# Antibody mutations against a HypC/HybG/HupF chaperone

The surface covered by this antibody Fv was a patch of strands and loops on a HypC/HybG/HupF family hydrogenase formation chaperone from the Patescibacteria group. All structures and binding effects described here were computed, not measured.

Target: MCIGVPGKVILIKGDTAKIEQNGHSHWVNVSSLTEKVKKGDYLLTYQDVAINKVSAKQAKEVLKLHNK

Starting Fv: VH: QVQLVQSGAEVKKPGSSVKVSCKASGGTFSNLIISWVRQAPGQGLEWMGRIIPVIGTTNYAQKFQGRVTITADESTSTAYMELSSLRSEDTAVYYCASRSTKPEESPSGLLIWGQGTMVTVSS VL: DIQMTQSPSSLSASVGDRVTITCRASQGIDIAVAWYQQKPGKAPKLLIYDASNLHTGVPSRFSGSGSGTDFTFTISSLQPEDIATYYCQQSAGTTYTFGGGTKVEIK

In silico complex, binder last:
């Protein structure tokens, strides 16, 4: 299972959330998550399905490594 | 277009288990979220649980927690629902129903339904 | 699990009448509601998703509205082919719930 870089939630609609990664955005399914997703949250996803919500601190650390 | 075909009718004794299959065709199985829904004769719809095969996650309604197990086999594009410790009140039609994880492929609701599998529990 | 209280449990109306069915969620679910039609001996059919979006091919006399806890499903002009049982369903969390259903008949 390949886990993508964290994406920041910019919109929520029903059980989907629009996330932004490196200036691009796409919709992912968040019905897998027990925590309610809010605008500004960071999500780890796999094939357009959310796996986890991660903290902003964790997301920024992963993004720093990915942008090297 | 996705199609869901379920296994045939079952007659079971109280205390036994039943396992119903749901084979998906006409789409990409890893893009599906598959729910199981039952309906006792003359009664309403009752959601039992679902599986998200691509990440292997299952979730069950509280009423069925501990008695229901939902699994998926990617190689055969088939989902399964097993209900244990059967009672007469488990007599119902059991449906599998799916939606896509991809918004552009289907709406957020349960769009594609199997034909239903009648399970009769009697002594 | 989030409960969905659907009312009425049944109704009888004339062809051309406006029919209204309601669902109330036990907690806020934003717009995470779908509505289904089921005819005897058939699997349910999705009509409306995300509270107000009409699924492709569904006649425009069907509509839905609401957000939060209170949701409404409307048939603007009842037709003979609309005899069925209608269900709401919430999908806000990891478990889903159907309402108890509304049987619609022509008088």

Numbering is sequential along each chain. H: and L: mark the heavy and light chains, and unprefixed residues belong to the target. Initially, CDR-H2 covered S31, S32 and the area around V49, CDR-H3 reached D15, T16, W27 and D48, and CDR-L3 touched T34.

## H:R50→K, L:A51→E and L:G93→F

The predicted verdict on H:R50→K, L:A51→E and L:G93→F was greatly improved binding. In CDR-L3, glycine had only grazed S31, whereas phenylalanine lay against T34 and K36, plausibly supplying surface that had been missing. H:K50 in CDR-H2 kept the arginine's hydrogen bonds to S31, and position L:51 in CDR-L2 made no steady contact before or after. Elsewhere, H:I33 met N29 and L:D30 formed a backbone hydrogen bond with G14. All three mutations were carried forward, their separate contributions unknown.

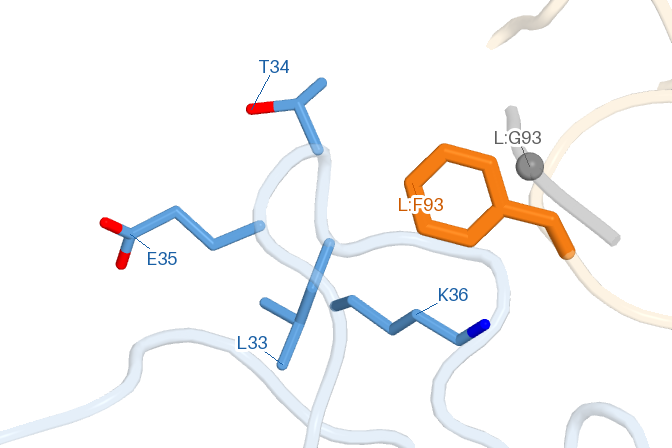
L:G93→F is shown with the old residue in gray, the new one in orange and target residues L33 to K36 in blue. Here and below, any dashes link polar atoms that lie close in one sampled model; the text goes by what most predictions agree on, which may be fewer bonds.

## H:R99→L and H:K102→Y

Upon H:R99→L and H:K102→Y, the complex was predicted to form far less readily. These CDR-H3 residues had made salt bridges with D15 and D48, respectively. Removing both positive charges may have left those acids without partners, but the variant had no reliable modelled pose in which to check. Both mutations were dropped.

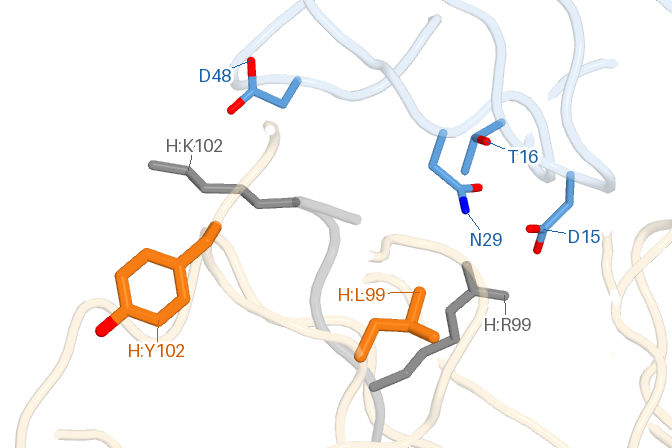
H:R99→L and H:K102→Y are shown with D15, T16, N29 and D48.

## L:A92→K, L:F93→Q and L:Y96→E

With L:A92→K, L:F93→Q and L:Y96→E, engagement with the target was expected to fade sharply. L:A92 had sat lightly beside G14 and D15, L:F93 had covered T34 and K36, and L:Y96 had hydrogen-bonded to D15. The variant could not be placed with confidence and was discarded. Losing two rings and bringing a glutamate toward an aspartate were both plausible costs.

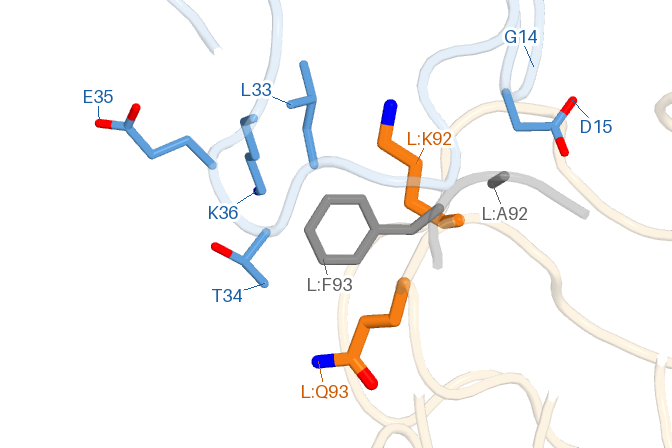
L:F93→Q and L:A92→K are shown with G14, D15 and L33 to K36.

## H:P103→L and L:T94→R

With H:P103→L and L:T94→R, the modelled binder held the target more firmly. Leucine in CDR-H3 rested on T16 and W27 as proline had, perhaps fitting the tryptophan's nonpolar surface better. Arginine in CDR-L3 made substantial contact with S31, which threonine had only brushed. Although H:K50 lost its hydrogen bond to the S31 backbone, this became the best design so far.

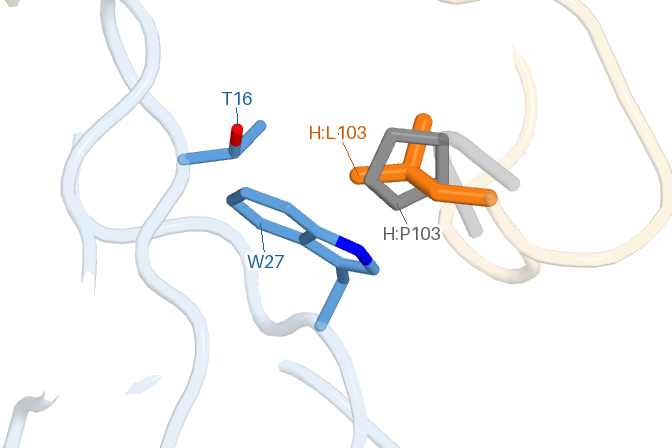
H:P103→L is shown with T16 and W27.

## H:I55→V and L:A92→S

The H:I55→V and L:A92→S variant was predicted to be an improved binder. The mutated residues' own contacts hardly explained it: valine in CDR-H2 still lay against V49, and serine remained marginal beside G14 and D15. The gains came elsewhere, suggesting a subtle resettling. H:T57 hydrogen-bonded to S32, H:E104 reached H26, and L:F93 made a backbone hydrogen bond to S31, while H:I52 left S32 and H:T101 drew back from V49. Both mutations joined the best design so far.

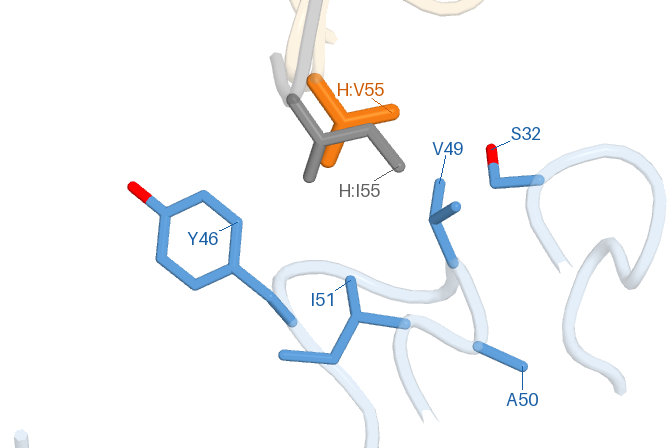
H:I55→V is shown with S32, Y46, V49, A50 and I51.

## H:I52→G and L:Y96→T

Following H:I52→G and L:Y96→T, predicted binding was greatly reduced. Isoleucine in CDR-H2 had pressed against V49, but glycine merely skimmed S32. Tyrosine had both covered and hydrogen-bonded to D15, while the much shorter threonine made no lasting contact. New contacts from H:P53 and H:V54 apparently could not compensate for two shortened side chains, and neither mutation was kept.

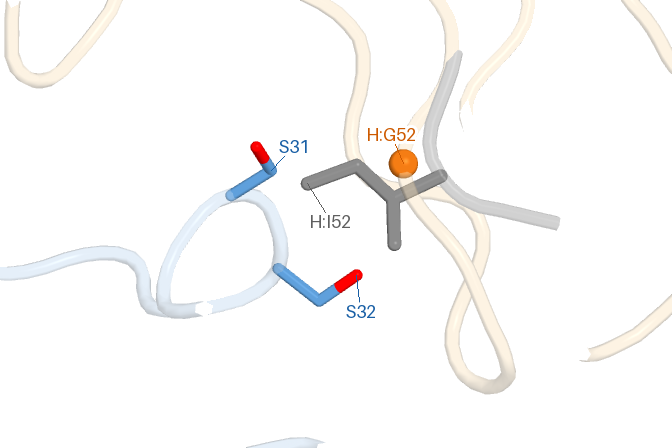
H:I52→G is shown with S31 and S32, with the old binder laid onto the new pose.

## L:F93→G and L:R94→N

For L:F93→G and L:R94→N, the computed verdict was worsened binding. The phenylalanine had by now settled among V30, L33, E35 and K36, and glycine gave up all of them. Asparagine preserved both the arginine's contact with S31 and its hydrogen bond to the L33 backbone. The missing ring was therefore the likelier cause, although L:D30 also lost its hold on I12 and G14. The pair was dropped.

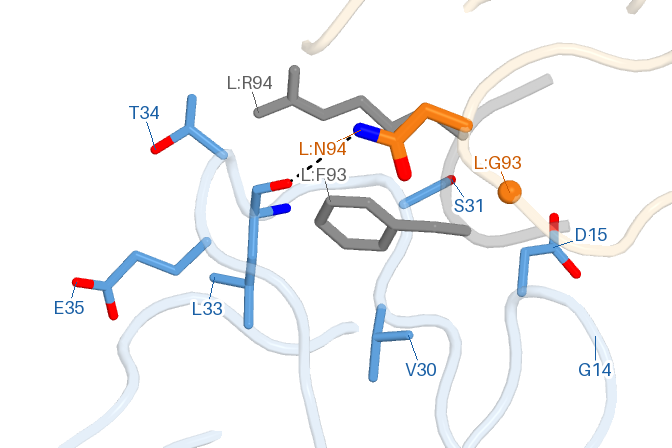
L:F93→G and L:R94→N are shown with G14, D15, V30, S31 and L33 to E35.

## L:S92→D and L:F93→Y

Upon L:S92→D and L:F93→Y, the complex was predicted to form about as readily. Unlike serine, aspartate made a salt bridge with K36 and a backbone hydrogen bond with D15. Tyrosine kept E35, K36 and the backbone bond to S31, but no longer covered V30 or L33. Polar gains may have offset lost nonpolar contact, and the best design so far stood.

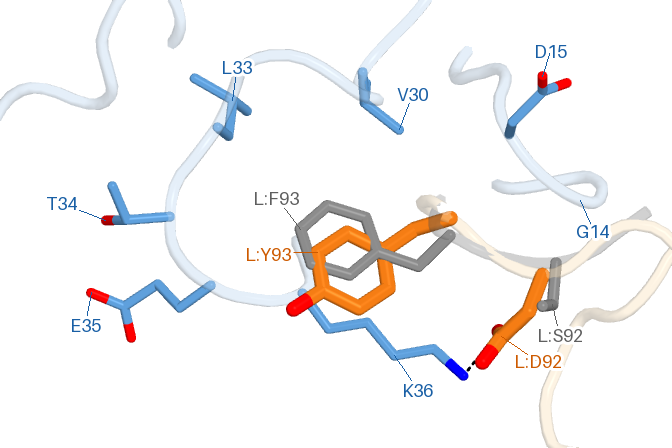
L:F93→Y and L:S92→D are shown with G14, D15, V30 and L33 to K36.

## H:T101→S and H:L103→V

The H:T101→S and H:L103→V variant's predicted engagement with the target faded. Serine lost the threonine's light contacts with W27 and Q47 to V49. Valine, one carbon shorter than leucine, left T16 and scarcely reached W27. The H:K102 salt bridge and the H:E104 contacts with H26 and W27 also disappeared, suggesting that CDR-H3 had loosened as a whole. Neither mutation was retained.

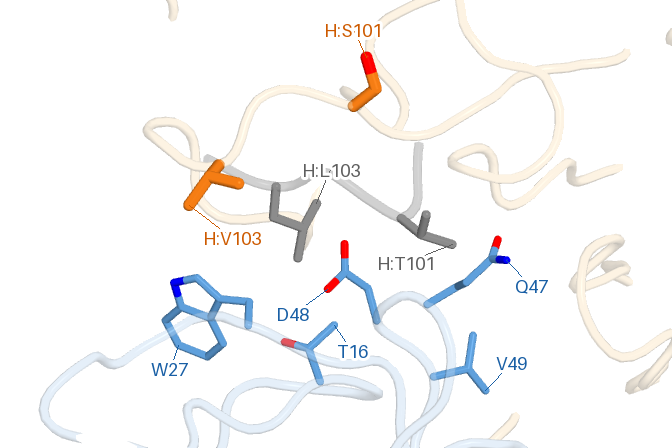
H:L103→V and H:T101→S are shown with T16, W27, Q47, D48 and V49.

## H:R99→Q and L:R94→N

With H:R99→Q and L:R94→N, the binder was expected to hold the target about as firmly. Glutamine gave up the D15 salt bridge, and asparagine stayed on S31 but this time lost the bond to L33. New contacts may have compensated: H:T101 with V49, L:E51 with K13, and the L:S92 backbone with D15. Neither arginine seemed indispensable, which cast more suspicion on H:K102→Y and L:F93→G in the earlier pairs. The best design so far was unchanged.

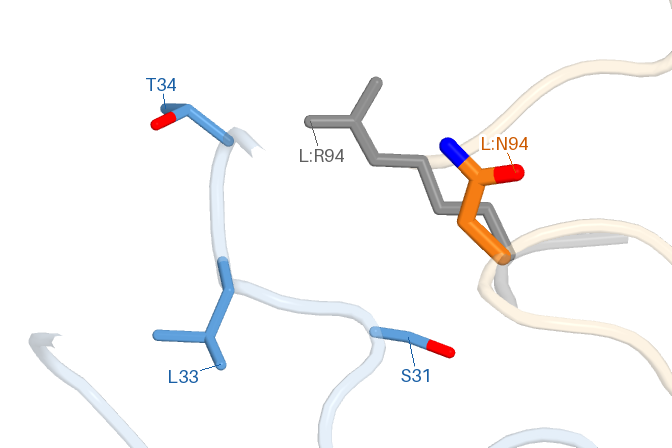
L:R94→N is shown with S31, L33 and T34.

## H:I52→A and H:K102→R

The H:I52→A and H:K102→R variant was predicted to be an impaired binder. Alanine only grazed S32 and V49, so, like glycine, it seemed too small to replace isoleucine. Arginine preserved the D48 salt bridge but not the lysine's close packing, and neighbouring H:L103 came off T16 and W27. Either mutation could have been responsible, and both were dropped.

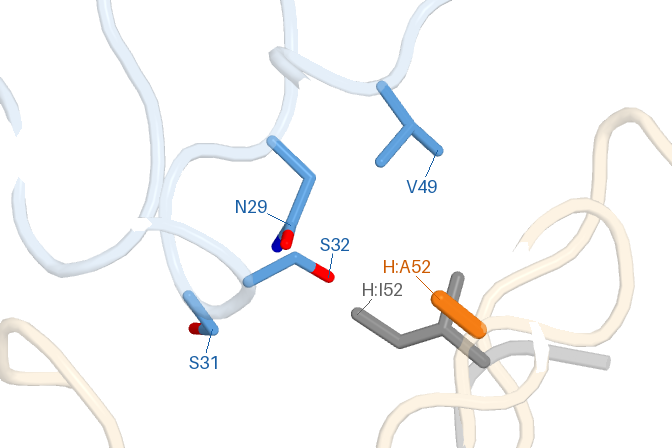
H:I52→A is shown with N29, S31, S32 and V49.

## H:I33→V and L:S91→G

Following H:I33→V and L:S91→G, computed binding was reduced. Valine in CDR-H1 weakened the contact that isoleucine had made with N29. In CDR-L3, serine had lightly touched G14 and D15, and glycine brushed only G14. Farther away, H:K102 lost its salt bridge and H:L103 left T16 and W27, so these small residues may have helped position CDR-H3. The design was set aside.

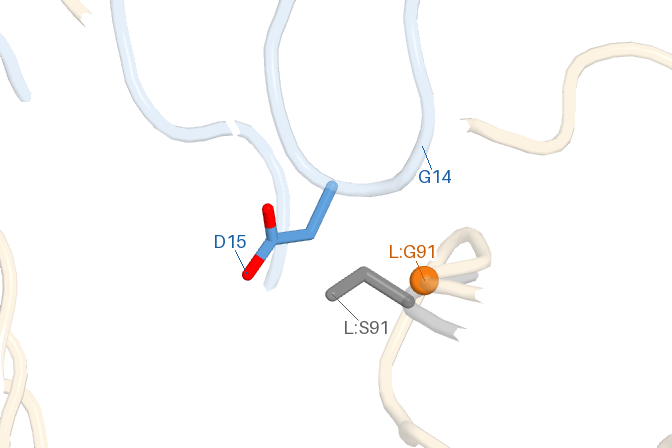
L:S91→G is shown with G14 and D15.

## H:N59→H and L:R94→V

The predicted verdict on H:N59→H and L:R94→V was worsened binding. Histidine in CDR-H2 kept the asparagine's hydrogen bond to the S31 backbone and added contact there. Valine, with no polar side-chain group, lost the bond to L33 and most contact with S31. Hydrogen bonds from H:T57 to S32 and L:F93 to S31 also vanished, suggesting a poorer fit around this loop. Neither mutation was adopted.

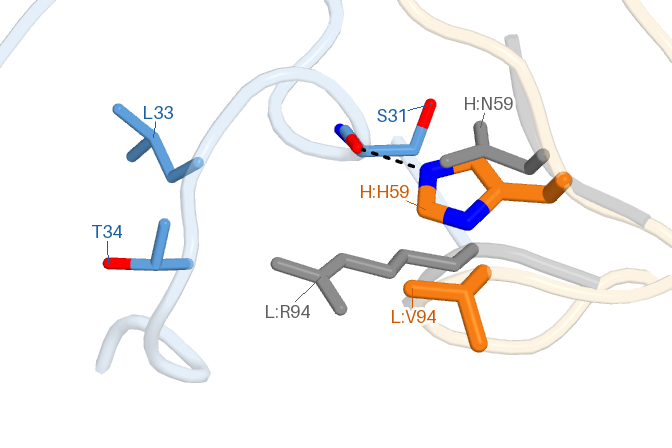
L:R94→V and H:N59→H are shown with S31, L33 and T34.

## L:S92→R, L:F93→M and L:R94→P

Upon L:S92→R, L:F93→M and L:R94→P, the modelled complex formed far less readily. Arginine reached K36 and the V37 backbone, and proline lay against S31, L33 and T34 without the former hydrogen bond to L33. Methionine traded the ring's broad contacts for faint ones with T34 and K36, suggesting that hydrophobicity alone was insufficient at L:93. Proline may also have constrained the loop. All three were discarded.

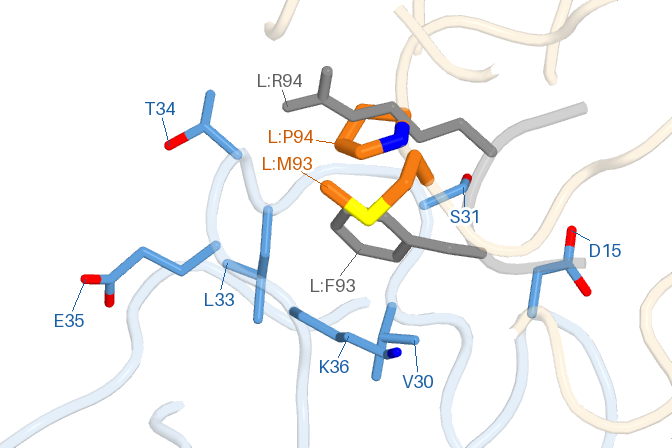
L:F93→M and L:R94→P are shown with D15, V30, S31 and L33 to K36.

## L:S91→D and L:F93→W

With L:S91→D and L:F93→W, engagement was expected to remain about steady. Tryptophan covered V30 and T34 to K36, kept the backbone bond to S31 and added a hydrogen bond to the V30 backbone. Aspartate sat closer against G14 than serine had, but brought a negative charge near D15. Repulsion may have cancelled a gain from the ring, though neither was tested alone. The best design so far stayed in place.

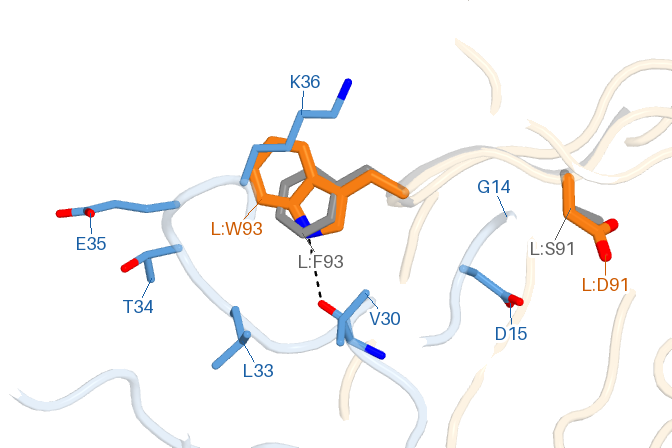
L:F93→W and L:S91→D are shown with G14, D15, V30 and L33 to K36.

## H:N59→Y, L:I31→S and L:S92→T

With H:N59→Y, L:I31→S and L:S92→T, the binder was predicted to hold the target less firmly. Tyrosine kept the bond to the S31 backbone and added packing. Serine in CDR-L1 stayed as peripheral to K13 and G14 as isoleucine, and threonine gained a backbone bond with D15. These contacts did not explain the decline, but H:T57 lost packing against S32, and H:P107 replaced H:L103 on T16 and W27. The mutations were dropped.

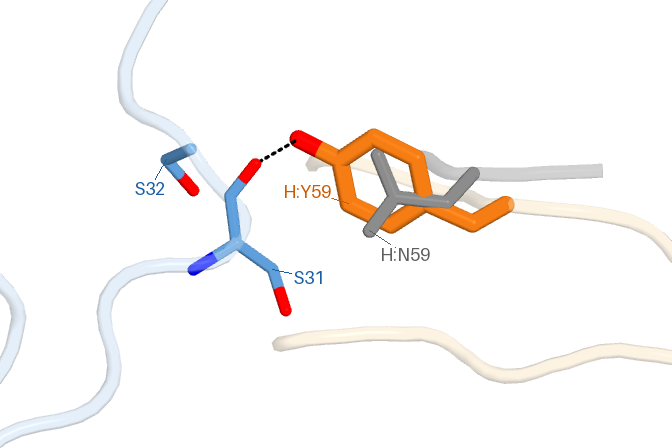
H:N59→Y is shown with S31 and S32.

## What the target wants from a binder

The best design overall carried H:R50→K, H:I55→V, H:P103→L, L:A51→E, L:A92→S, L:G93→F and L:T94→R. It had a confidently modelled interface and far better predicted binding than the start.

Final Fv: VH: QVQLVQSGAEVKKPGSSVKVSCKASGGTFSNLIISWVRQAPGQGLEWMGKIIPVVGTTNYAQKFQGRVTITADESTSTAYMELSSLRSEDTAVYYCASRSTKLEESPSGLLIWGQGTMVTVSS VL: DIQMTQSPSSLSASVGDRVTITCRASQGIDIAVAWYQQKPGKAPKLLIYDESNLHTGVPSRFSGSGSGTDFTFTISSLQPEDIATYYCQQSSFRTYTFGGGTKVEIK

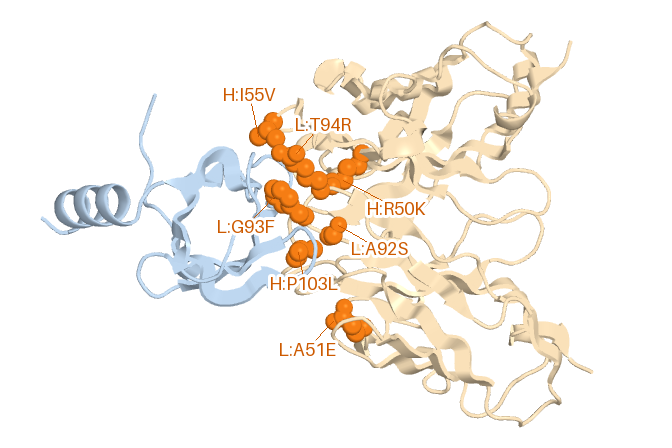
The whole final complex is shown with the target pale blue, the binder pale orange and side chains that differ from the start as orange spheres.

Because mutations always came in groups, preferences at single positions remain inferences. The predictions most consistently favored an aromatic ring at L:93 against the V30 to K36 loop, where phenylalanine, tyrosine and tryptophan all appeared workable. They also favored leucine at H:103 on T16 and W27, isoleucine at H:52 and valine at H:55 against V49, and isoleucine at H:33 on N29.

Among polar contacts, the predictions favored lysine at H:102 for D48 and tyrosine at L:96 for D15. In the final model, H:K50 also formed a salt bridge with D15, perhaps explaining why H:R99 seemed replaceable, and L:E51 paired with K13. Around S31 and S32, the favored partners were hydrogen-bonding residues: H:K50, H:T57, H:N59 and L:R94.

The predictions argued against shortening the nonpolar contact residues at H:33, H:52 and H:103, or removing the rings at L:93 and L:96. Rings at H:59, long basic residues at L:92, and valine or proline at L:94 appeared only in designs with weaker predicted binding. An added contact counted for little when established ones were lost elsewhere.